# Side-chain changes in a minibinder against cold shock protein CspC

Target, cold shock protein CspC: MQGKVKWFDPAKGYGFIEREDGGDVFVHFSAIKGNGFKTLEEGQRVEFNIVEGTRGPQAADVVKL

Starting minibinder: SLEEIGEALINMSDEEFEEIAQALIEKGGGKYEEAERVIEEAEDRLIGLVEELSRVLPDEESKKAMRAMSRFMDIAEEALERLRQ

Structure prediction before any mutation:
Amino acid sequence: MQGKVKWFDPAKGYGFIEREDGGDVFVHFSAIKGNGFKTLEEGQRVEFNIVEGTRGPQAADVVKL
Amino acid sequence: SLEEIGEALINMSDEEFEEIAQALIEKGGGKYEEAERVIEEAEDRLIGLVEELSRVLPDEESKKAMRAMSRFMDIAEEALERLRQ
Repeated sequence: MQGKVKWFDPAKGYGFIEREDGGDVFVHFSAIKGNGFKTLEEGQRVEFNIVEGTRGPQAADVVKL
Repeated sequence: SLEEIGEALINMSDEEFEEIAQALIEKGGGKYEEAERVIEEAEDRLIGLVEELSRVLPDEESKKAMRAMSRFMDIAEEALERLRQ
């Protein structure tokens, strides 16, 4: 699934991704794949999966595009 | 309504957030580890609320709610750190 980062707080390491199918989903920095800084910027295009936990949906396997 | 809840969240003062953080610490018995768990649960519920708000609020208001959430998390973390001393 693709989306665009709506808001991300680099100090706290979390934010929200605007989903291509509507709505926003929570993302924690640990879900970001890659070797560099695990941060996102507002407007960054990403590919990701959604996982369901006891707390609801969140982004997983986030790759910057 | 969800829109009214969103407006309330966006307009909360730092003093109101501090009162909520202190109430959560008291709910954990004033002990750091238990207060931390209670606050984490509240933060998880707040994250879920903001996700729900994103379906009904305009993007700019949704971002305001996300920033309000971040302010609360700052305040709660500072309150926990004071308790730790």

All structures and outcomes here were predicted by a model rather than measured, and real binding may differ.

## Helix 3 and the target's central strands

The first variant carried Glu51His. In helix 3 of the binder, Glu51 lay against target Phe16 and hydrogen-bonded to the backbone of target Phe26. Predicted affinity for the target worsened, and the starting sequence remained the working design. The variant could not be placed on the target with confidence. Histidine's shorter, stiffer side chain may have been unable to reach the same backbone.

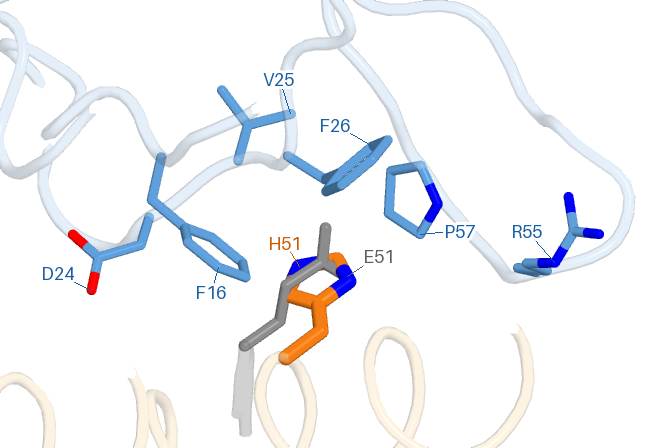
Glu51His near target Phe16, Val25 and Phe26, with the old side chain gray, the new one orange and target residues blue. In every panel, a dashed line is a polar contact in that particular model; the text follows the consensus of the predictions, so the two can differ.

Gly48Ile/Arg67Lys altered two lightly engaged positions: Gly48 had no consistent partner, and Arg67 only grazed target Trp7. As a result of the pair, expected affinity increased, and both changes entered the working design. Ile48 now rested against target Arg55, and Lys67 against target Trp7. Binder Ser62 gained a hydrogen bond to target Asp24, while binder Lys63 lost its packing with target Lys6. Added hydrocarbon contact probably helped, though neither change could be credited alone.

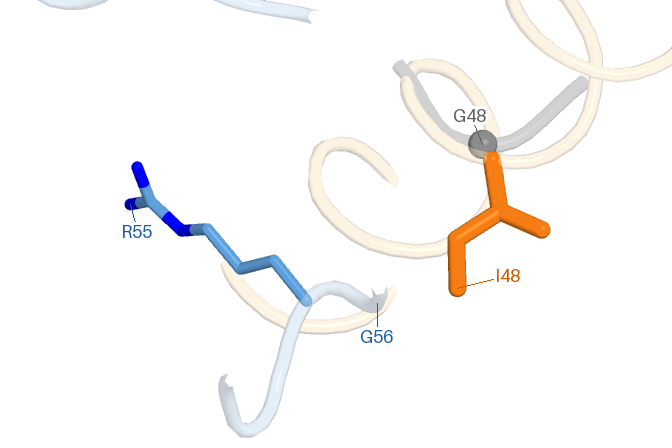
Gly48Ile beside target Arg55 and Gly56.

Glu51Trp/Lys63Gln replaced the glutamate that touched target Phe16, Val25 and the Phe26 backbone, along with a lysine that lay on target Trp7 and formed a salt bridge with target Glu42. Introduced into the working design, the pair produced a large loss in predicted binding and was dropped. No reliable complex emerged. The indole may have been too bulky beside the strand, and a neutral glutamine could not have kept the salt bridge.

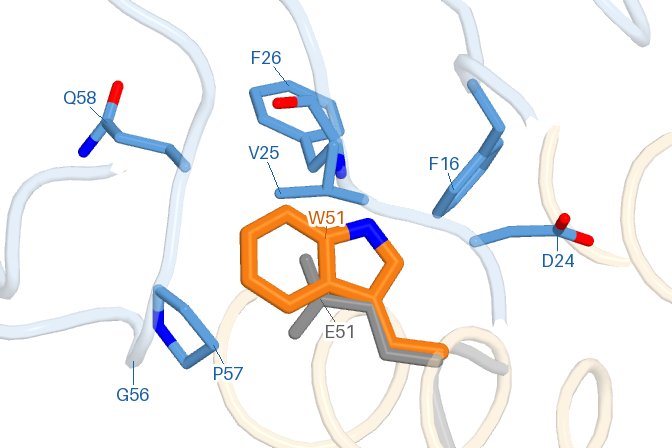
Glu51Trp, with the variant overlaid on the earlier design's pose, near target Phe16, Val25, Phe26 and Pro57.

## The aromatic patch and its borders

Met69Ile changed a helix 4 residue that covered target Tyr14 and Phe16. Modelled affinity worsened, so methionine stayed. Ile69 only brushed target Tyr14, and new contacts from binder Ile47 to target Phe16 and binder Met73 to target Lys12 did not compensate. Isoleucine branches close to the backbone and probably lacked methionine's reach across the rings.

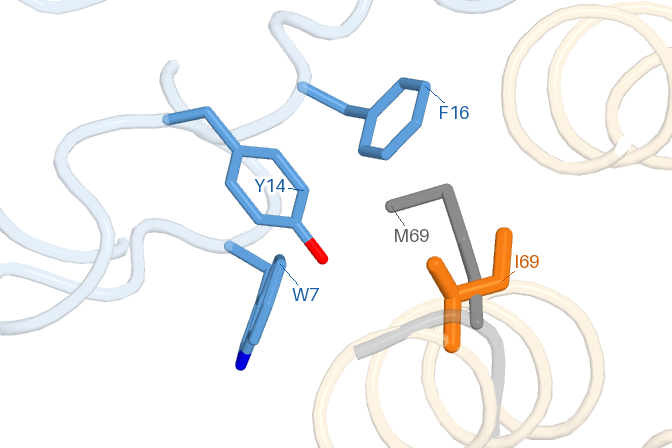
Met69Ile facing target Trp7, Tyr14 and Phe16.

Met66Tyr/Met73Ile replaced the methionines on either side. Met66 sat among target Lys6, Trp7, Phe16 and Asp24, while Met73 leaned on target Tyr14. With these changes, computed affinity decreased sharply, and neither was kept. The binder's position became uncertain. A rigid tyrosine may have crowded the site around position 66, or isoleucine may have fallen short of the target's ring.

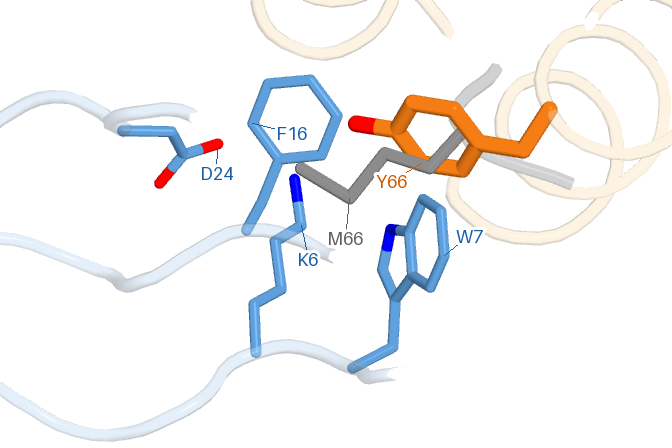
Met66Tyr among target Lys6, Trp7, Phe16 and Asp24.

In Ile47Ala/Lys67Arg, the outgoing isoleucine touched target Phe26 and the outgoing lysine touched target Trp7. The pair produced a large loss in expected binding and was set aside. The model found no convincing arrangement. Because the starting design had docked with Arg67, suspicion fell more on alanine leaving the phenylalanine uncovered, although that change was not tested alone.

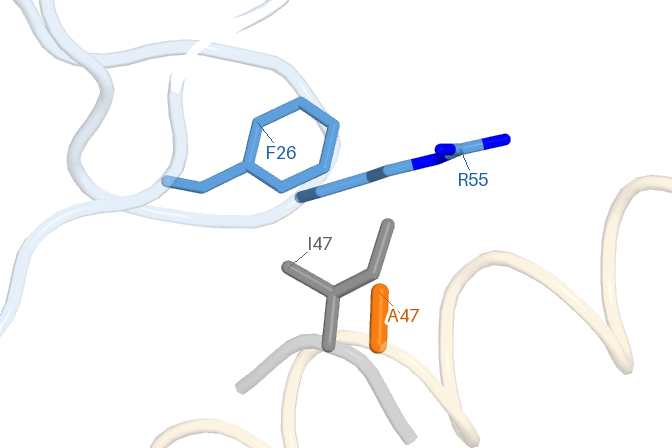
Ile47Ala near target Phe26 and Arg55.

Ile48Gly/Ser54Glu removed the side chain resting on target Arg55 and replaced a serine that nestled against target Asp24, hydrogen-bonding to its backbone. Predicted affinity worsened greatly, leaving the working design as it was. There was no dependable structure to inspect. Glycine plausibly cost packing and helix stability, while glutamate would have brought extra length and negative charge up against an aspartate.

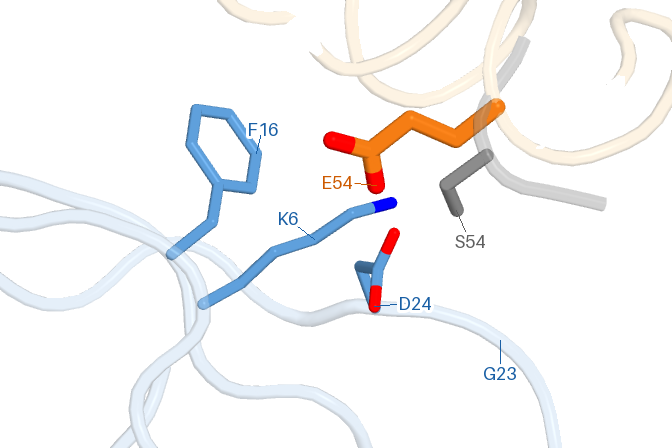
Ser54Glu near target Lys6, Gly23 and Asp24.

Ile47Phe/Arg55Leu changed the isoleucine on target Phe26 and the binder's own Arg55, which stood near the similarly charged target Arg19. As a result, modelled affinity decreased steeply, and the pair was discarded. No binding mode was clearly supported. Any relief of charge repulsion was apparently outweighed, perhaps by a poorly fitting ring at position 47 or by leucine in polar surroundings.

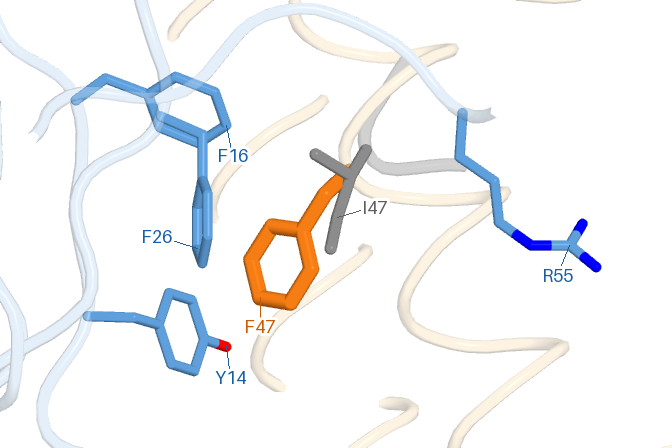
Ile47Phe near target Tyr14, Phe16, Phe26 and Arg55.

Ser70Gln lengthened a small helix 4 residue that sat against target Trp7. Introduced alone, it produced a large loss in computed binding, so serine was retained. The complex could no longer be modelled reliably. Since both side chains are polar and neutral, size was the likelier problem, suggesting that the helix passed close to the target here.

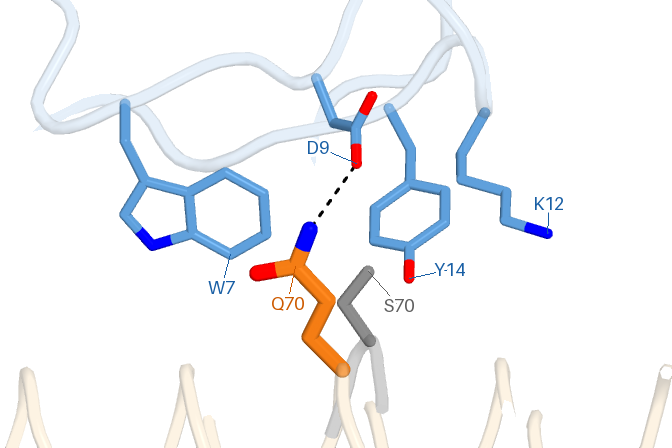
Ser70Gln beside target Trp7, Asp9, Lys12 and Tyr14.

## The target backbone from Asp24 to Phe26

Asp44Ala/Glu51Gln removed two negative charges from helix 3. Asp44 had formed a salt bridge with target Arg55, and Glu51 had contacted target Phe16, Val25 and the Phe26 backbone. Predicted affinity improved, and both changes were carried forward. Ala44 still touched target Arg55, without the salt bridge, and Gln51 kept the glutamate's contacts, so the contacts alone did not explain the gain. One possibility is that an amide, which can both donate and accept hydrogen bonds, suited the exposed backbone better than a carboxylate.

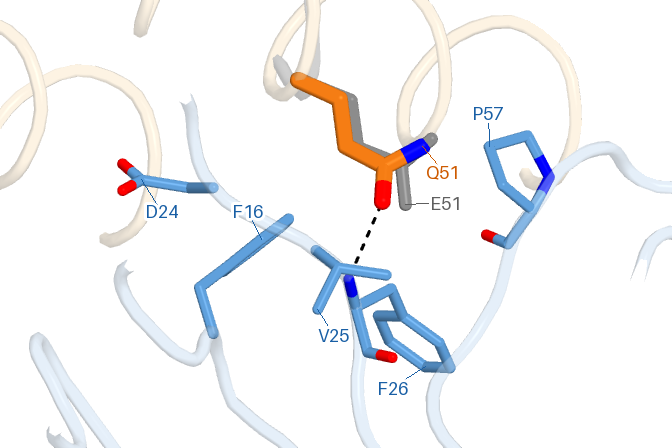
Glu51Gln alongside target Phe16, Val25, Phe26 and Pro57.

Ser54Ala/Met73Gly trimmed the serine bonded to the backbone of target Asp24 and the methionine lying on target Tyr14. Expected affinity decreased as a result, and the pair was not adopted. Ala54 still touched target Asp24 but lacked the hydrogen bond, and Gly73 merely skimmed target Lys12. Binder Ile48 also lost touch with target Gly56, as did binder Met66 with target Asp24. Either truncation could have contributed.

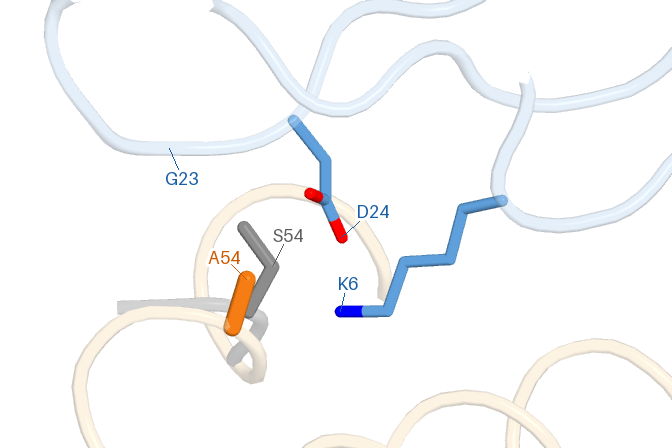
Ser54Ala beside target Lys6, Gly23 and Asp24.

## Around target Lys6 and Trp7

Met66Val/Ser70Met changed both the methionine amid target Lys6, Trp7, Phe16 and Asp24 and the serine next to that same tryptophan. In the working design, this produced a large loss in predicted binding, and both were rejected. The model could not settle on a placement. Valine may have been too short to span its site, while methionine, like glutamine before it, may have been too long for position 70.

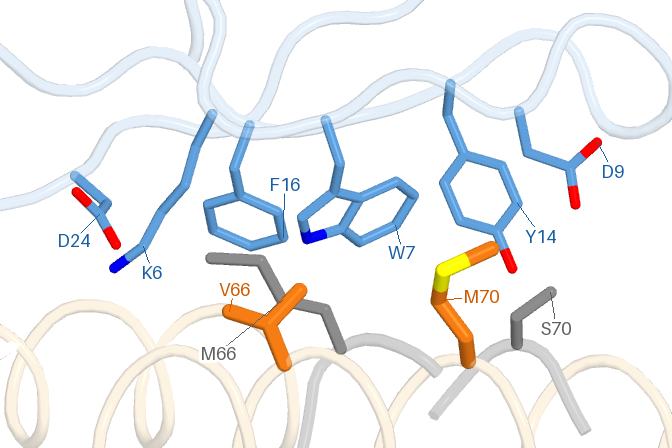
Met66Val/Ser70Met with target Lys6, Trp7, Tyr14, Phe16 and Asp24.

Ala44Asp/Ser62Leu restored aspartate where alanine touched target Arg55 and enlarged a serine that had only faint contact with target Lys6 and Asp24. Computed affinity worsened greatly, and the variant was abandoned. Its docking was unreliable. Earlier designs had accommodated Asp44, which made a bulky, nonpolar leucine beside charged target residues the more plausible cause, though an unproven one.

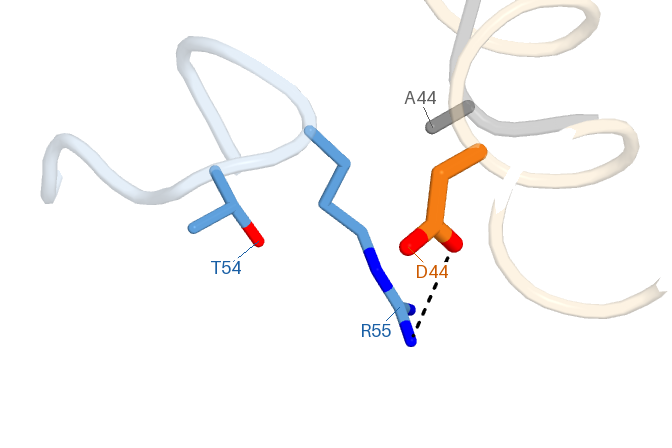
Ala44Asp near target Thr54 and Arg55.

Ser70Trp put a large aromatic group in place of the serine adjoining target Trp7. As a result, expected affinity decreased sharply, and Ser70 again stayed. No trustworthy complex was obtained. Aromatic rings can stack favorably when they have room, but this result agreed with the glutamine and methionine variants in suggesting that there was little.

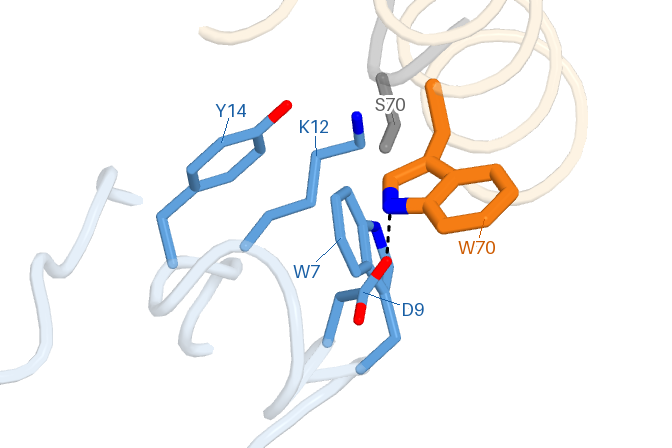
Ser70Trp near target Trp7, Asp9, Lys12 and Tyr14.

## Charged and polar contacts across both helices

Gln51Glu/Lys63Arg returned a charge to the residue contacting target Phe16, Val25 and the Phe26 backbone, and exchanged a lysine that touched target Lys6 and paired with target Glu42. Together they produced a large loss in modelled binding and were not kept. Both positions nevertheless held their contacts. Arg63 even added a hydrogen bond to the backbone of target Lys6, and binder Ser62 also bonded to that lysine. The contacts did not account for the loss, though the cost of partly burying a carboxylate might have played a role.

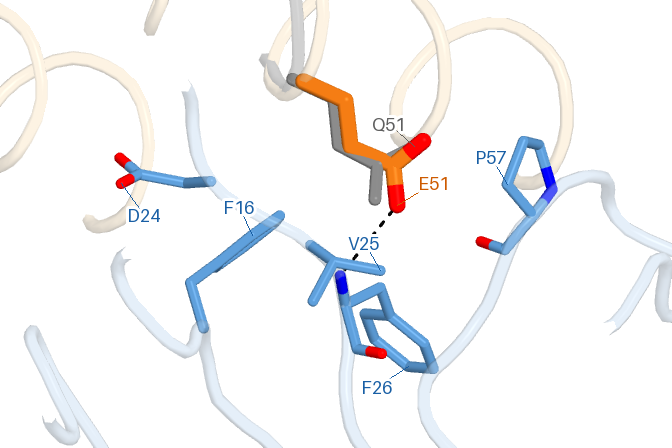
Gln51Glu beside target Phe16, Asp24, Val25 and Phe26.

Ala44Glu/Lys63Arg combined the same exchange beside target Lys6 and Glu42 with replacement of the alanine on target Arg55. Predicted affinity worsened, and the working design stood. Glu44 lay against the target arginine without forming a salt bridge. Arg63 again added its backbone hydrogen bond, but binder Lys67 came away from target Trp7. Arginine at position 63 might have been a liability in both variants, although it was never tried alone.

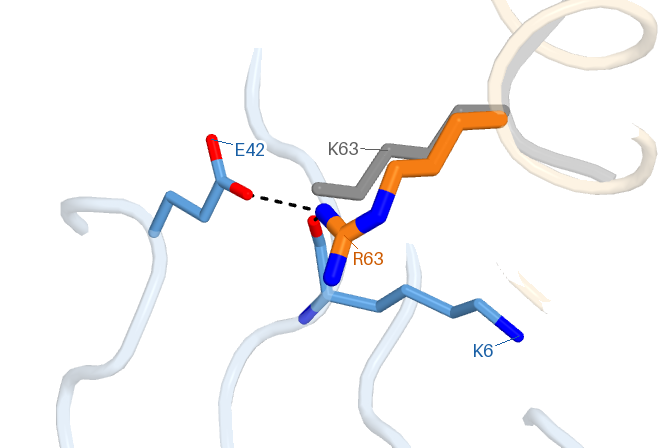
Lys63Arg with target Lys6 and Glu42.

Ser54Ala, this time by itself, removed the hydroxyl from the residue bonded to the backbone of target Asp24. Computed affinity decreased as a result, so serine was preserved. Alanine kept the packing and lost the hydrogen bond. The surrounding shifts matched those in Ser54Ala/Met73Gly: binder Ile47 reached target Phe16 and binder Ser62 bonded to target Lys6, while binder Ile48 and Met66 parted from target Gly56 and Asp24, respectively. The hydroxyl probably helped to seat helix 3 along the strand.

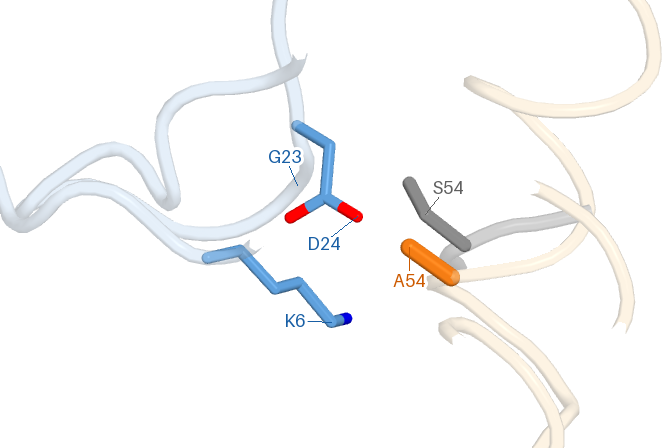
Ser54Ala with target Lys6, Gly23 and Asp24.

Met66Glu placed an acid where methionine had lain among target Lys6, Trp7, Phe16 and Asp24. Introduced into the working design, it produced a large gain in predicted binding and was kept. Glu66 still packed against target Trp7 and Phe16, and it added a salt bridge to target Lys6 and a hydrogen bond to the tryptophan. Its unbranched stem apparently did much of methionine's job while its tip found polar partners.

Those gains seemed to outweigh the nearby negative charge of target Asp24 and the loss of binder Asp59's salt bridge to target Lys6, which gave way to a backbone hydrogen bond. Elsewhere, binder Ser54 gained contact with target Gly23 and binder Arg55 bonded to the backbone of target Gly22, while binder Gln51 left target Phe16 and binder Met69 left target Tyr14.

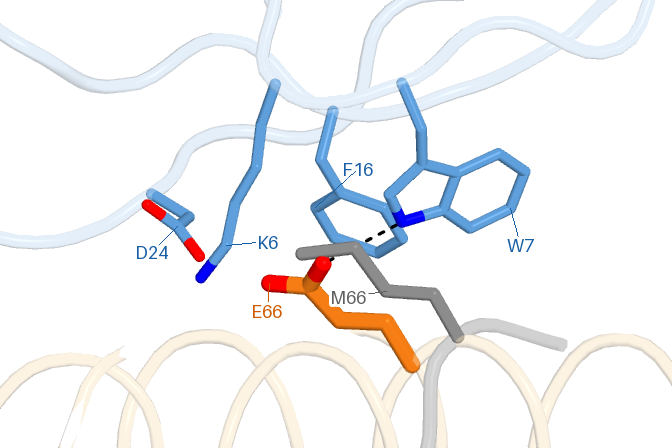
Met66Glu among target Lys6, Trp7, Phe16 and Asp24.

## The interface as a whole

The best design of the series carried Asp44Ala/Gly48Ile/Glu51Gln/Met66Glu/Arg67Lys. Its interface was modelled with confidence, and its predicted binding was far better than that of the start.

Its sequence: SLEEIGEALINMSDEEFEEIAQALIEKGGGKYEEAERVIEEAEARLIILVQELSRVLPDEESKKAEKAMSRFMDIAEEALERLRQ

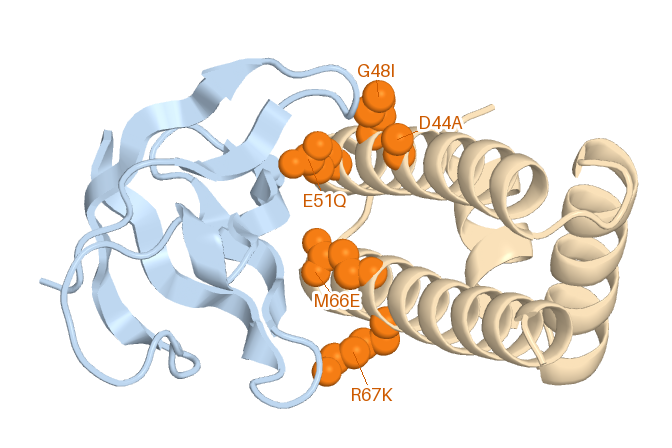
The whole final complex, with the target pale blue, the binder pale orange and side chains that differ from the start as orange spheres.

The predictions favor a binder that covers the target's exposed aromatic rings with aliphatic side chains of suitable reach. Binder Ile47 met target Phe26, Val50 and Met69 met target Phe16, Met73 met target Tyr14, and Lys63 and Lys67 met target Trp7. Beside the target's Arg55 and Gly56 loop, the preferred designs had alanine at binder position 44 and isoleucine at 48, though each arrived with another change.

They also favor closely matched polar groups. The clearest case was glutamate at binder position 66, which engaged target Lys6 and Trp7 while retaining aromatic packing. Along the target's Asp24 to Phe26 backbone, the preference was for serine at binder position 54 and, judging from paired changes, glutamine at 51. Salt bridges from binder Lys63 to target Glu42 and from binder Asp74 to target Lys12 flanked the site. Binder position 70 fared best as a small serine, which ended up hydrogen-bonded to target Lys12 and Tyr14.

On the binder, the predictions argue against enlarging Ser70, removing the hydroxyl of Ser54, placing a ring at position 51 or shortening the reach of Met69 with isoleucine. Less certainly, because the evidence came from pairs, they disfavor alanine or phenylalanine at 47, an acid at 44 or 54, leucine at 62, arginine at 63, and tyrosine or valine at 66.